Engineer: The target is a DUF1273 family protein from Eubacteriales, with this sequence: MEKACSGFGHRTVFGNIELAVQACVIQAIEMGCTVFYTGAMGEFDSVFISAVRAAKRRYPALGLRLICVKPYLTNEMNTHKAQYDALYDDVLVPEELMGLHYKRAIPARNRWMVDRSDMVIGYVIRQTGGAYAAVQYARTQGKVVCPVIASDQ

The starting minibinder is: METPVLLFLKDPEYRKQKKKELKKLLESKDKEAVEENLLFLATAVASAKKEVFKDYREMVKEIKKKAPKVAKKFEKSFSFDAYIKFFLNQ

Co-folded model of the target and the binder:
Amino acid sequence: MEKACSGFGHRTVFGNIELAVQACVIQAIEMGCTVFYTGAMGEFDSVFISAVRAAKRRYPALGLRLICVKPYLTNEMNTHKAQYDALYDDVLVPEELMGLHYKRAIPARNRWMVDRSDMVIGYVIRQTGGAYAAVQYARTQGKVVCPVIASDQ
Amino acid sequence: METPVLLFLKDPEYRKQKKKELKKLLESKDKEAVEENLLFLATAVASAKKEVFKDYREMVKEIKKKAPKVAKKFEKSFSFDAYIKFFLNQ
């Protein structure tokens, strides 16, 4: 089966993380990952998306796929479909999340992504928040974690 | 079919060869090749186990000594010291 990698990070980035994220994406590819999941929320996710898209251009024969995982359906997914199609190979809402209250959907989406991943790339500088919880869950589930450490912090 | 990063992590003779190649490269003043080597080392150190840290430190020190402007610019974008400290404190 295809190996997968998820990216989790704080919505605000302090310092420069671009090369660190690129290095982790390259390592995910080296480990055999061909599927990359993102929640597409905030500055870390933007850097992660850019790094995966650059890897797709650099290694076109590998068939890398970038998948945006949403916690629930939104009107934006319909009204901005062209933008989503330009960035992602697929956009999905896991069936397991249908019917959850919105406050519970985002943590559940993150756990769904970790469960389907062999590797997690994480930018966590505080021991709080959704990215911290997702990376901690990944560690408890025995997933490989590639830490993103910003330069000039 | 093993990639260069995996060989670097697993094979001491490959690390020795890479160090020799780096020394020759630093004599050539090829800025782009030095930058490619820094990215290679960044990729390896982000995934590395502690057993390869001596080789990383030696290679990074050589680059900082022989190509300090390139190394300084690269370190604004990636910190080898931060990663080594992180993994040593594990």

Analyst: All structures and outcomes here are a model's predictions, plausible but unverified by measurement.

Engineer: Does Ala42Trp in the binder weaken its interaction with the target?

Analyst: Yes, it is predicted to weaken the interaction. The swap replaces a methyl group in the binder's third helix with the bulkiest side chain available. The model cannot place the binder reliably on the target with either residue, so there are no contacts to compare. The position may have little room to spare. The starting sequence remains the working design.

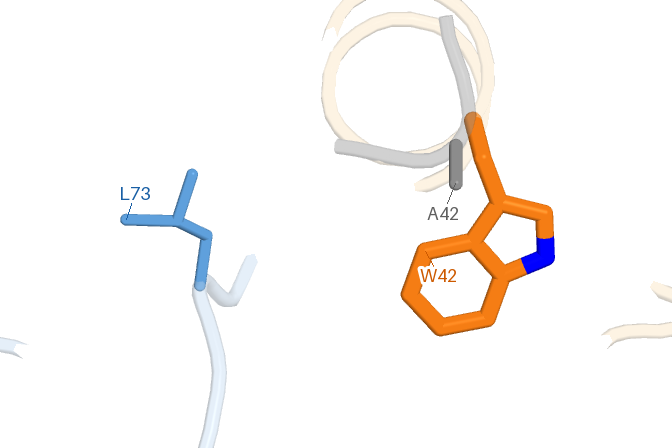
Ala42Trp near target Leu73, with the old binder laid onto the new pose, the old side chain gray, the new one orange and the target's residues blue. These views use one predicted model apiece and draw its polar contacts as dashes; the description keeps to bonds found in a majority of the models.

Engineer: Gain, loss or no change from Tyr83Thr?

Analyst: A predicted loss. In the binder's sixth helix, threonine keeps a hydroxyl but gives up the ring and reach of tyrosine. Its branched side chain also tends to suit helices less well. Either could matter, but neither version docks clearly enough to tell. Tyr83 stays.

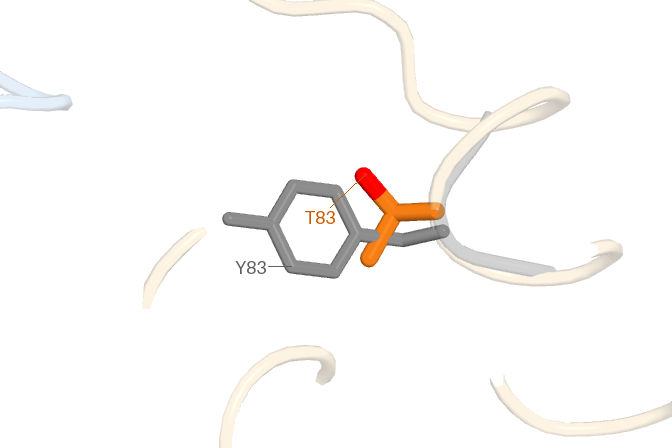
Tyr83Thr, with the old binder laid onto the new pose and no target residue close enough to draw.

Engineer: What's the effect of Ala42Phe on binding to the target?

Analyst: Negative, as modelled. Phenylalanine is smaller than tryptophan, but still puts a whole ring where the third helix has only a methyl. Both aromatic swaps fare worse than alanine, which suggests a size limit, although there are no dependable contacts to confirm it.

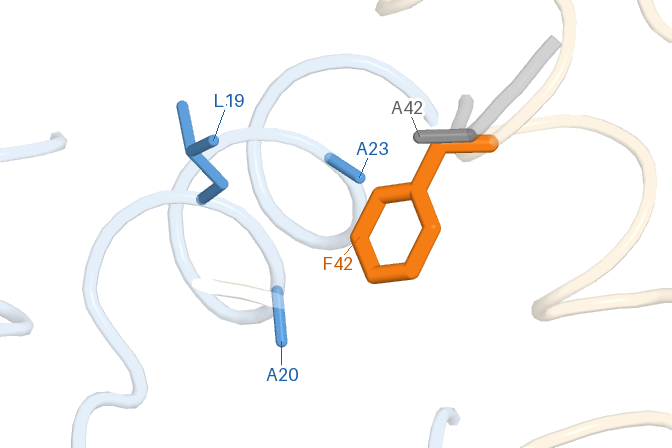
Ala42Phe beside target Leu19, Ala20 and Ala23.

Engineer: Does Tyr83Ala weaken the interaction?

Analyst: Yes, the computed interaction is weaker. Alanine favors helices, so poor helix formation is unlikely to explain both this result and the threonine one. The missing tyrosine side chain is the likelier common cause. That is an inference from chemistry, since the binder's placement is uncertain before and after.

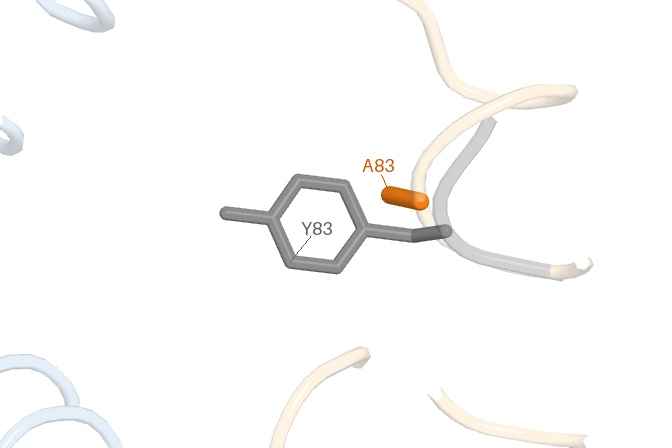
Tyr83Ala, with the old binder superimposed on the new pose and no target residue within drawing range.

Engineer: Is Phe78Arg a gain, a loss or no change?

Analyst: A loss, in the prediction. This binder loop position trades a hydrophobic ring for a flexible, positively charged chain, which is costly to bury without a partner. Neither version settles on a site, so contacts cannot show whether that is the reason. The working design keeps Phe78.

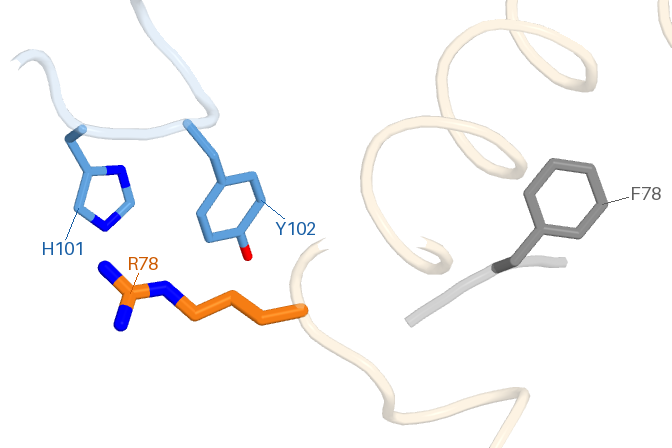
Phe78Arg near target His101 and Tyr102, with the old binder laid onto the new pose.

Engineer: How does Ser77Leu affect binding?

Analyst: Negatively, by the model's estimate. A small polar residue in the binder's fifth helix becomes larger and hydrophobic. The extra bulk may be hard to accommodate, but with no trustworthy arrangement for either complex, the cause stays open.

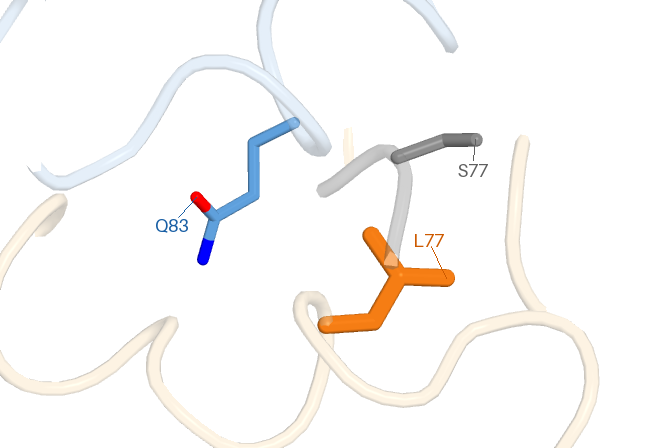
Ser77Leu near target Gln83, with the old binder superimposed on the new pose.

Engineer: Does Ser79Ala loosen the binder's hold on the target?

Analyst: Yes, the hold is expected to loosen. The swap removes just a hydroxyl from a binder loop. Serine can steady a turn by hydrogen bonding to nearby backbone, so the loop's shape might depend on it. The docking is too uncertain to supply an explanation, and the working design is still the starting sequence.

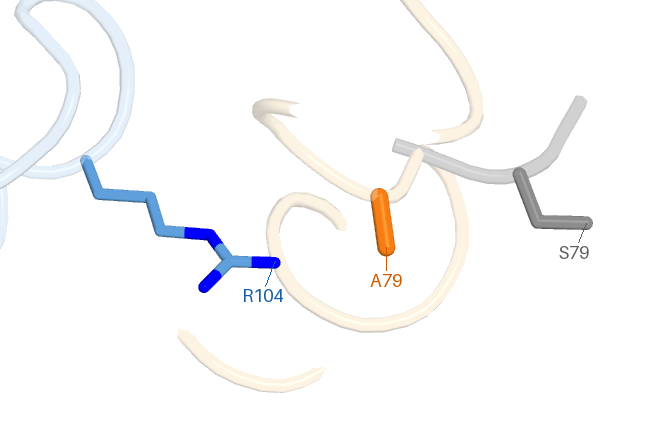
Ser79Ala near target Arg104, with the old binder laid onto the new pose.

Engineer: Gain, loss or no change from Ala46Val?

Analyst: A large predicted gain. With alanine at this third-helix position, the binder has no reliable placement. With valine it takes a definite one, and the new side chain rests against target Ala23, Cys24, Gln27 and Cys146. The first three lie on a helix and the last on a strand, so valine's added methyl groups plausibly fill a mostly nonpolar hollow between them. Val46 joins the working design.

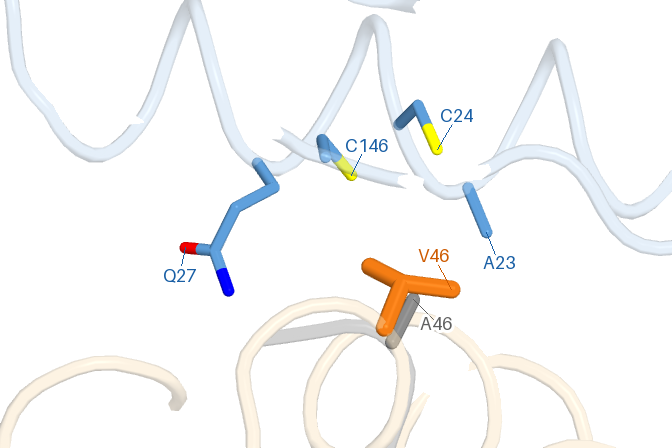
Ala46Val among target Ala23, Cys24, Gln27 and Cys146.

Engineer: What's the effect of Leu6Lys on binding?

Analyst: Neutral, with predicted binding about the same. Leu6, in the binder's first helix, only grazes target Glu30 and Met31. Lysine could in principle pair with that glutamate, but makes no lasting target contact. Elsewhere, the backbone of binder Glu75 gains a hydrogen bond to target Ser151, while binder Val46 loses touch with target Gln27. These changes may be minor or may offset each other. Leu6 stays.

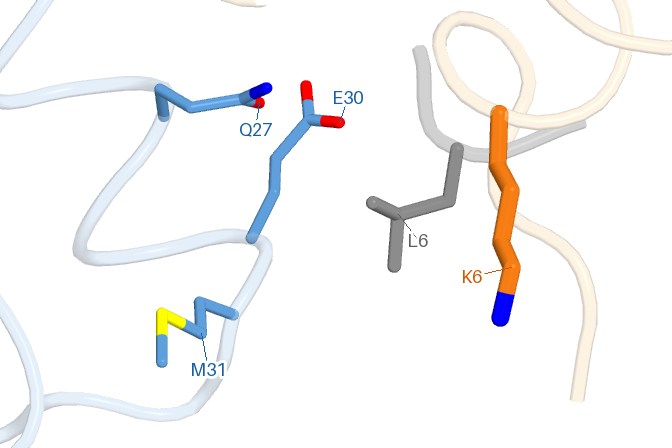
Leu6Lys beside target Gln27, Glu30 and Met31.

Engineer: Does Tyr83Gln weaken the interaction between binder and target?

Analyst: Yes, the modelled interaction weakens greatly. In the working design, binder Tyr83 lies against target Ala20, Pro147 and Ile149, and hydrogen bonds to the backbone of Pro147 and Ile149. With glutamine, the binder no longer docks convincingly. Glutamine can form hydrogen bonds too, but this site seems to need a rigid ring that covers nonpolar surface while holding a hydroxyl in position. That would also fit the threonine and alanine rounds.

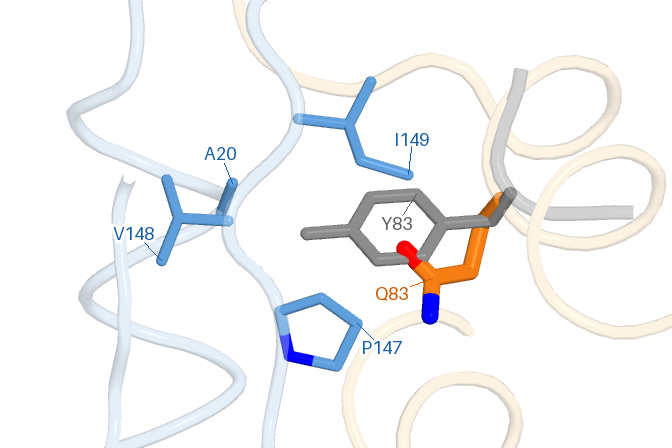
Tyr83Gln with target Ala20, Pro147, Val148 and Ile149.

Engineer: Does Ser77Tyr bring a gain, a loss or no change?

Analyst: A large computed loss. Binder Ser77 sits against target Leu19, and with tyrosine there the complex loses its well-defined arrangement. Together with the earlier leucine result, this suggests that a bulky, largely hydrophobic side chain fits poorly here. The swap is dropped.

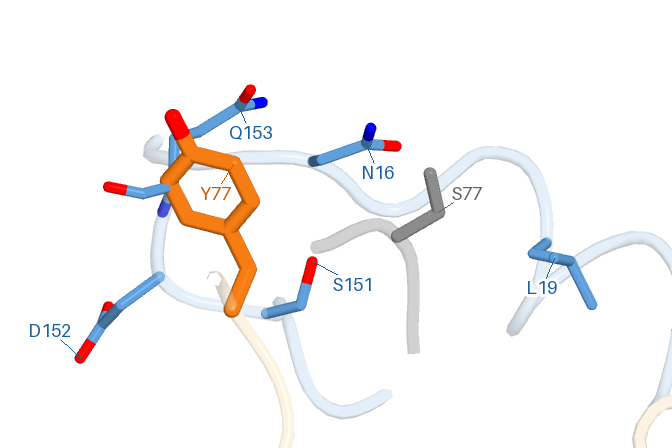
Ser77Tyr laid onto the earlier design's pose, near target Asn16, Leu19, Ser151, Asp152 and Gln153.

Engineer: And the effect of Ser77Asn on binding?

Analyst: Neutral, as far as the prediction can tell. Asparagine keeps the contact with target Leu19, and also touches and hydrogen bonds to target Asn16. Its backbone bonds to target Ser151 as well. A modest polar residue apparently fits, but its new bonds may only repay the cost of displacing water from those groups. More contacts need not make a better design, and Ser77 is retained.

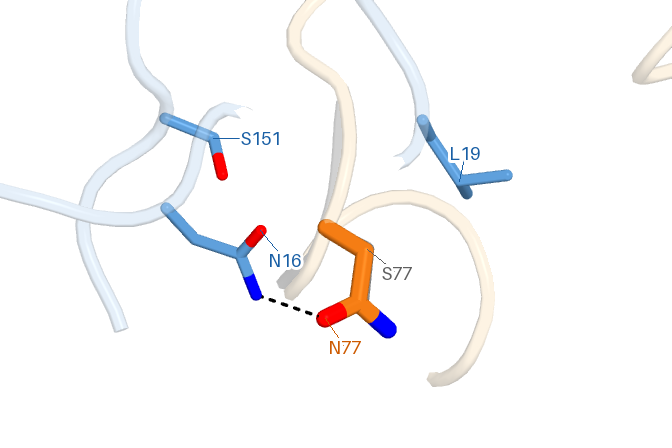
Ser77Asn with target Asn16, Leu19 and Ser151.

Engineer: Does Phe78Pro weaken the interaction?

Analyst: Yes, it is predicted to weaken sharply. The ring of binder Phe78 covers target Leu19 and Ala20, whereas the proline variant finds no dependable position. Proline removes that ring and also restricts the loop's backbone. Since arginine fares worse than phenylalanine too, the simplest reading is that this nonpolar patch favors a broad hydrophobic partner.

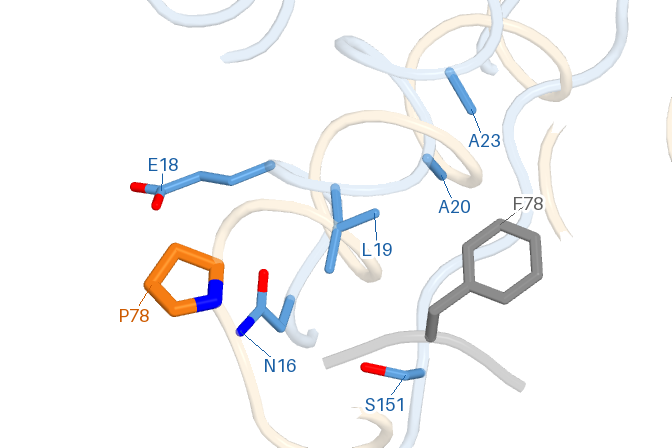
Phe78Pro laid onto the earlier design's pose, near target residues including Asn16, Leu19, Ala20 and Ala23.

Engineer: Gain, loss or no change from Thr43Val?

Analyst: A gain, as modelled. Thr43, in the binder's third helix, contacts target Ile26 and Gln27, with a hydrogen bond from its own backbone to Gln27. Valine has nearly the same shape, with a methyl replacing the hydroxyl. It keeps both neighbors and adds target Ala23, while the hydrogen bond disappears. Better nonpolar contact along the target helix probably outweighs that bond. The working design now carries Val43 and Val46.

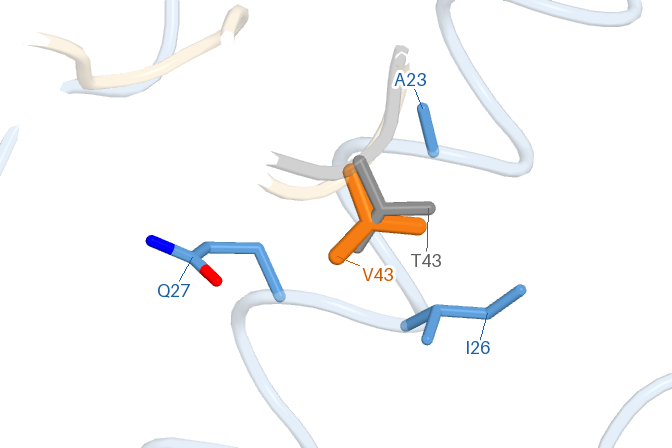
Thr43Val beside target Ala23, Ile26 and Gln27.

Engineer: What does Ser79His do to binding?

Analyst: Negative, and strongly so in the prediction. Binder Ser79 only brushes target Ser151. Histidine makes fuller contact with it and adds a hydrogen bond through its own backbone, but binder Tyr83 loses its contact with target Ala20. The swap may reshape the loop and shift that important tyrosine. Alanine also fares worse here, so serine itself may help set the loop's geometry. Ser79 stays.

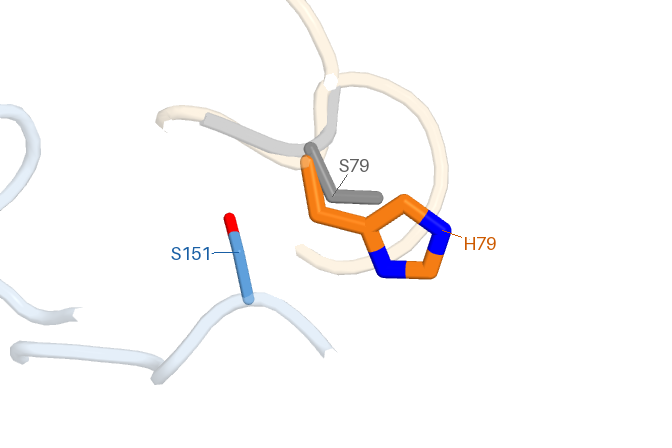
Ser79His next to target Ser151.

Engineer: Does Tyr56Ile weaken the interaction between binder and target?

Analyst: No, the predicted interaction tightens a great deal. The contacts do not explain it. Neither residue at this position in the binder's fourth helix touches the target consistently, and the hydrogen bond from binder Ser47 to target Gln27 is lost. Isoleucine might improve how the binder's own helices fit together and so support the binding face, but that is conjecture. Ile56 joins the working design.

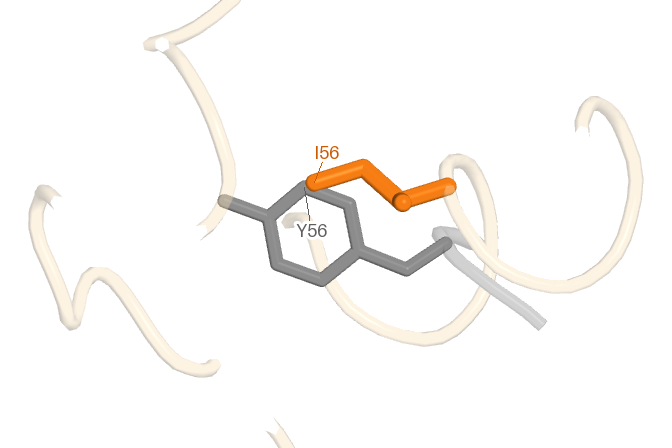
Tyr56Ile, with no target residue close enough to draw.

Engineer: Gain, loss or no change from Ala42Lys?

Analyst: A large predicted loss. Binder Ala42 makes only glancing contact with target Ala23, yet with lysine the binder has no secure placement. A long, charged chain probably crowds the spot where the binder and target helices approach each other. Tryptophan and phenylalanine also do worse than alanine, so small size seems to be what matters. Ala42 stays.

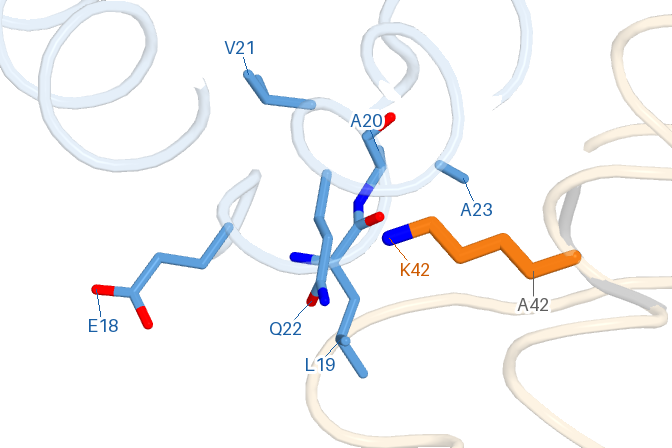
Ala42Lys laid onto the earlier design's pose, near target Glu18 through Ala23.

Engineer: Which design comes out best overall?

Analyst: The one carrying Thr43Val/Ala46Val/Tyr56Ile, which is predicted to bind far better than the start and has a confidently modelled interface. Its sequence is: METPVLLFLKDPEYRKQKKKELKKLLESKDKEAVEENLLFLAVAVVSAKKEVFKDIREMVKEIKKKAPKVAKKFEKSFSFDAYIKFFLNQ

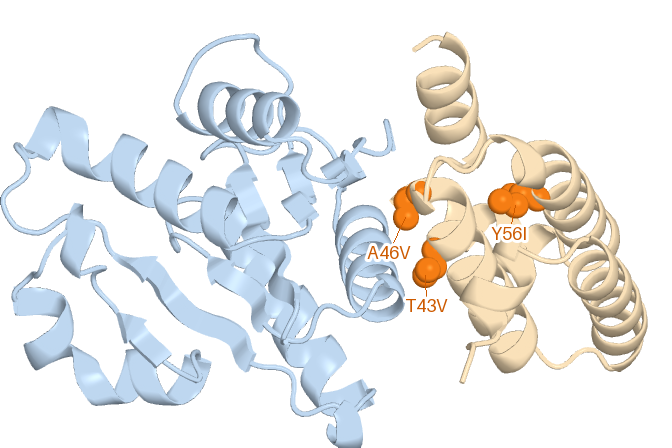
The whole final complex, with the target pale blue, the binder pale orange and the side chains from Thr43Val/Ala46Val/Tyr56Ile as orange spheres.

Engineer: So what does this target want from a binder?

Analyst: The predictions favor hydrophobic coverage of the target helix from Leu19 to Gln27 and the neighboring stretch from Cys146 to Ile149. Compact nonpolar side chains suit binder positions 43 and 46, where valines meet target Ala23 and Gln27. Aromatic rings do best at binder Phe78, over target Leu19 and Ala20, and at binder Tyr83, whose hydroxyl also reaches the target backbone at Pro147 and Ile149.

Other modelled contacts surround these, though no round tests them. Binder Leu39 meets target Gln22 and Ile26, and binder Phe74 meets target Leu19. Binder Phe86 and Phe87 lie over target Pro147. At the edges, binder Thr3 and Val5 contact target Glu30, and the backbone of binder Lys76 bonds to target Ser151.

Within the binder, the predictions also favor alanine at 42, serine or asparagine at 77, serine at 79 and, away from the interface, isoleucine at 56. They argue against adding bulk at 42, placing large hydrophobic groups at 77, removing the rings at 78 or 83, and accepting an extra hydrogen bond at the edge when it comes at the expense of the central nonpolar contacts.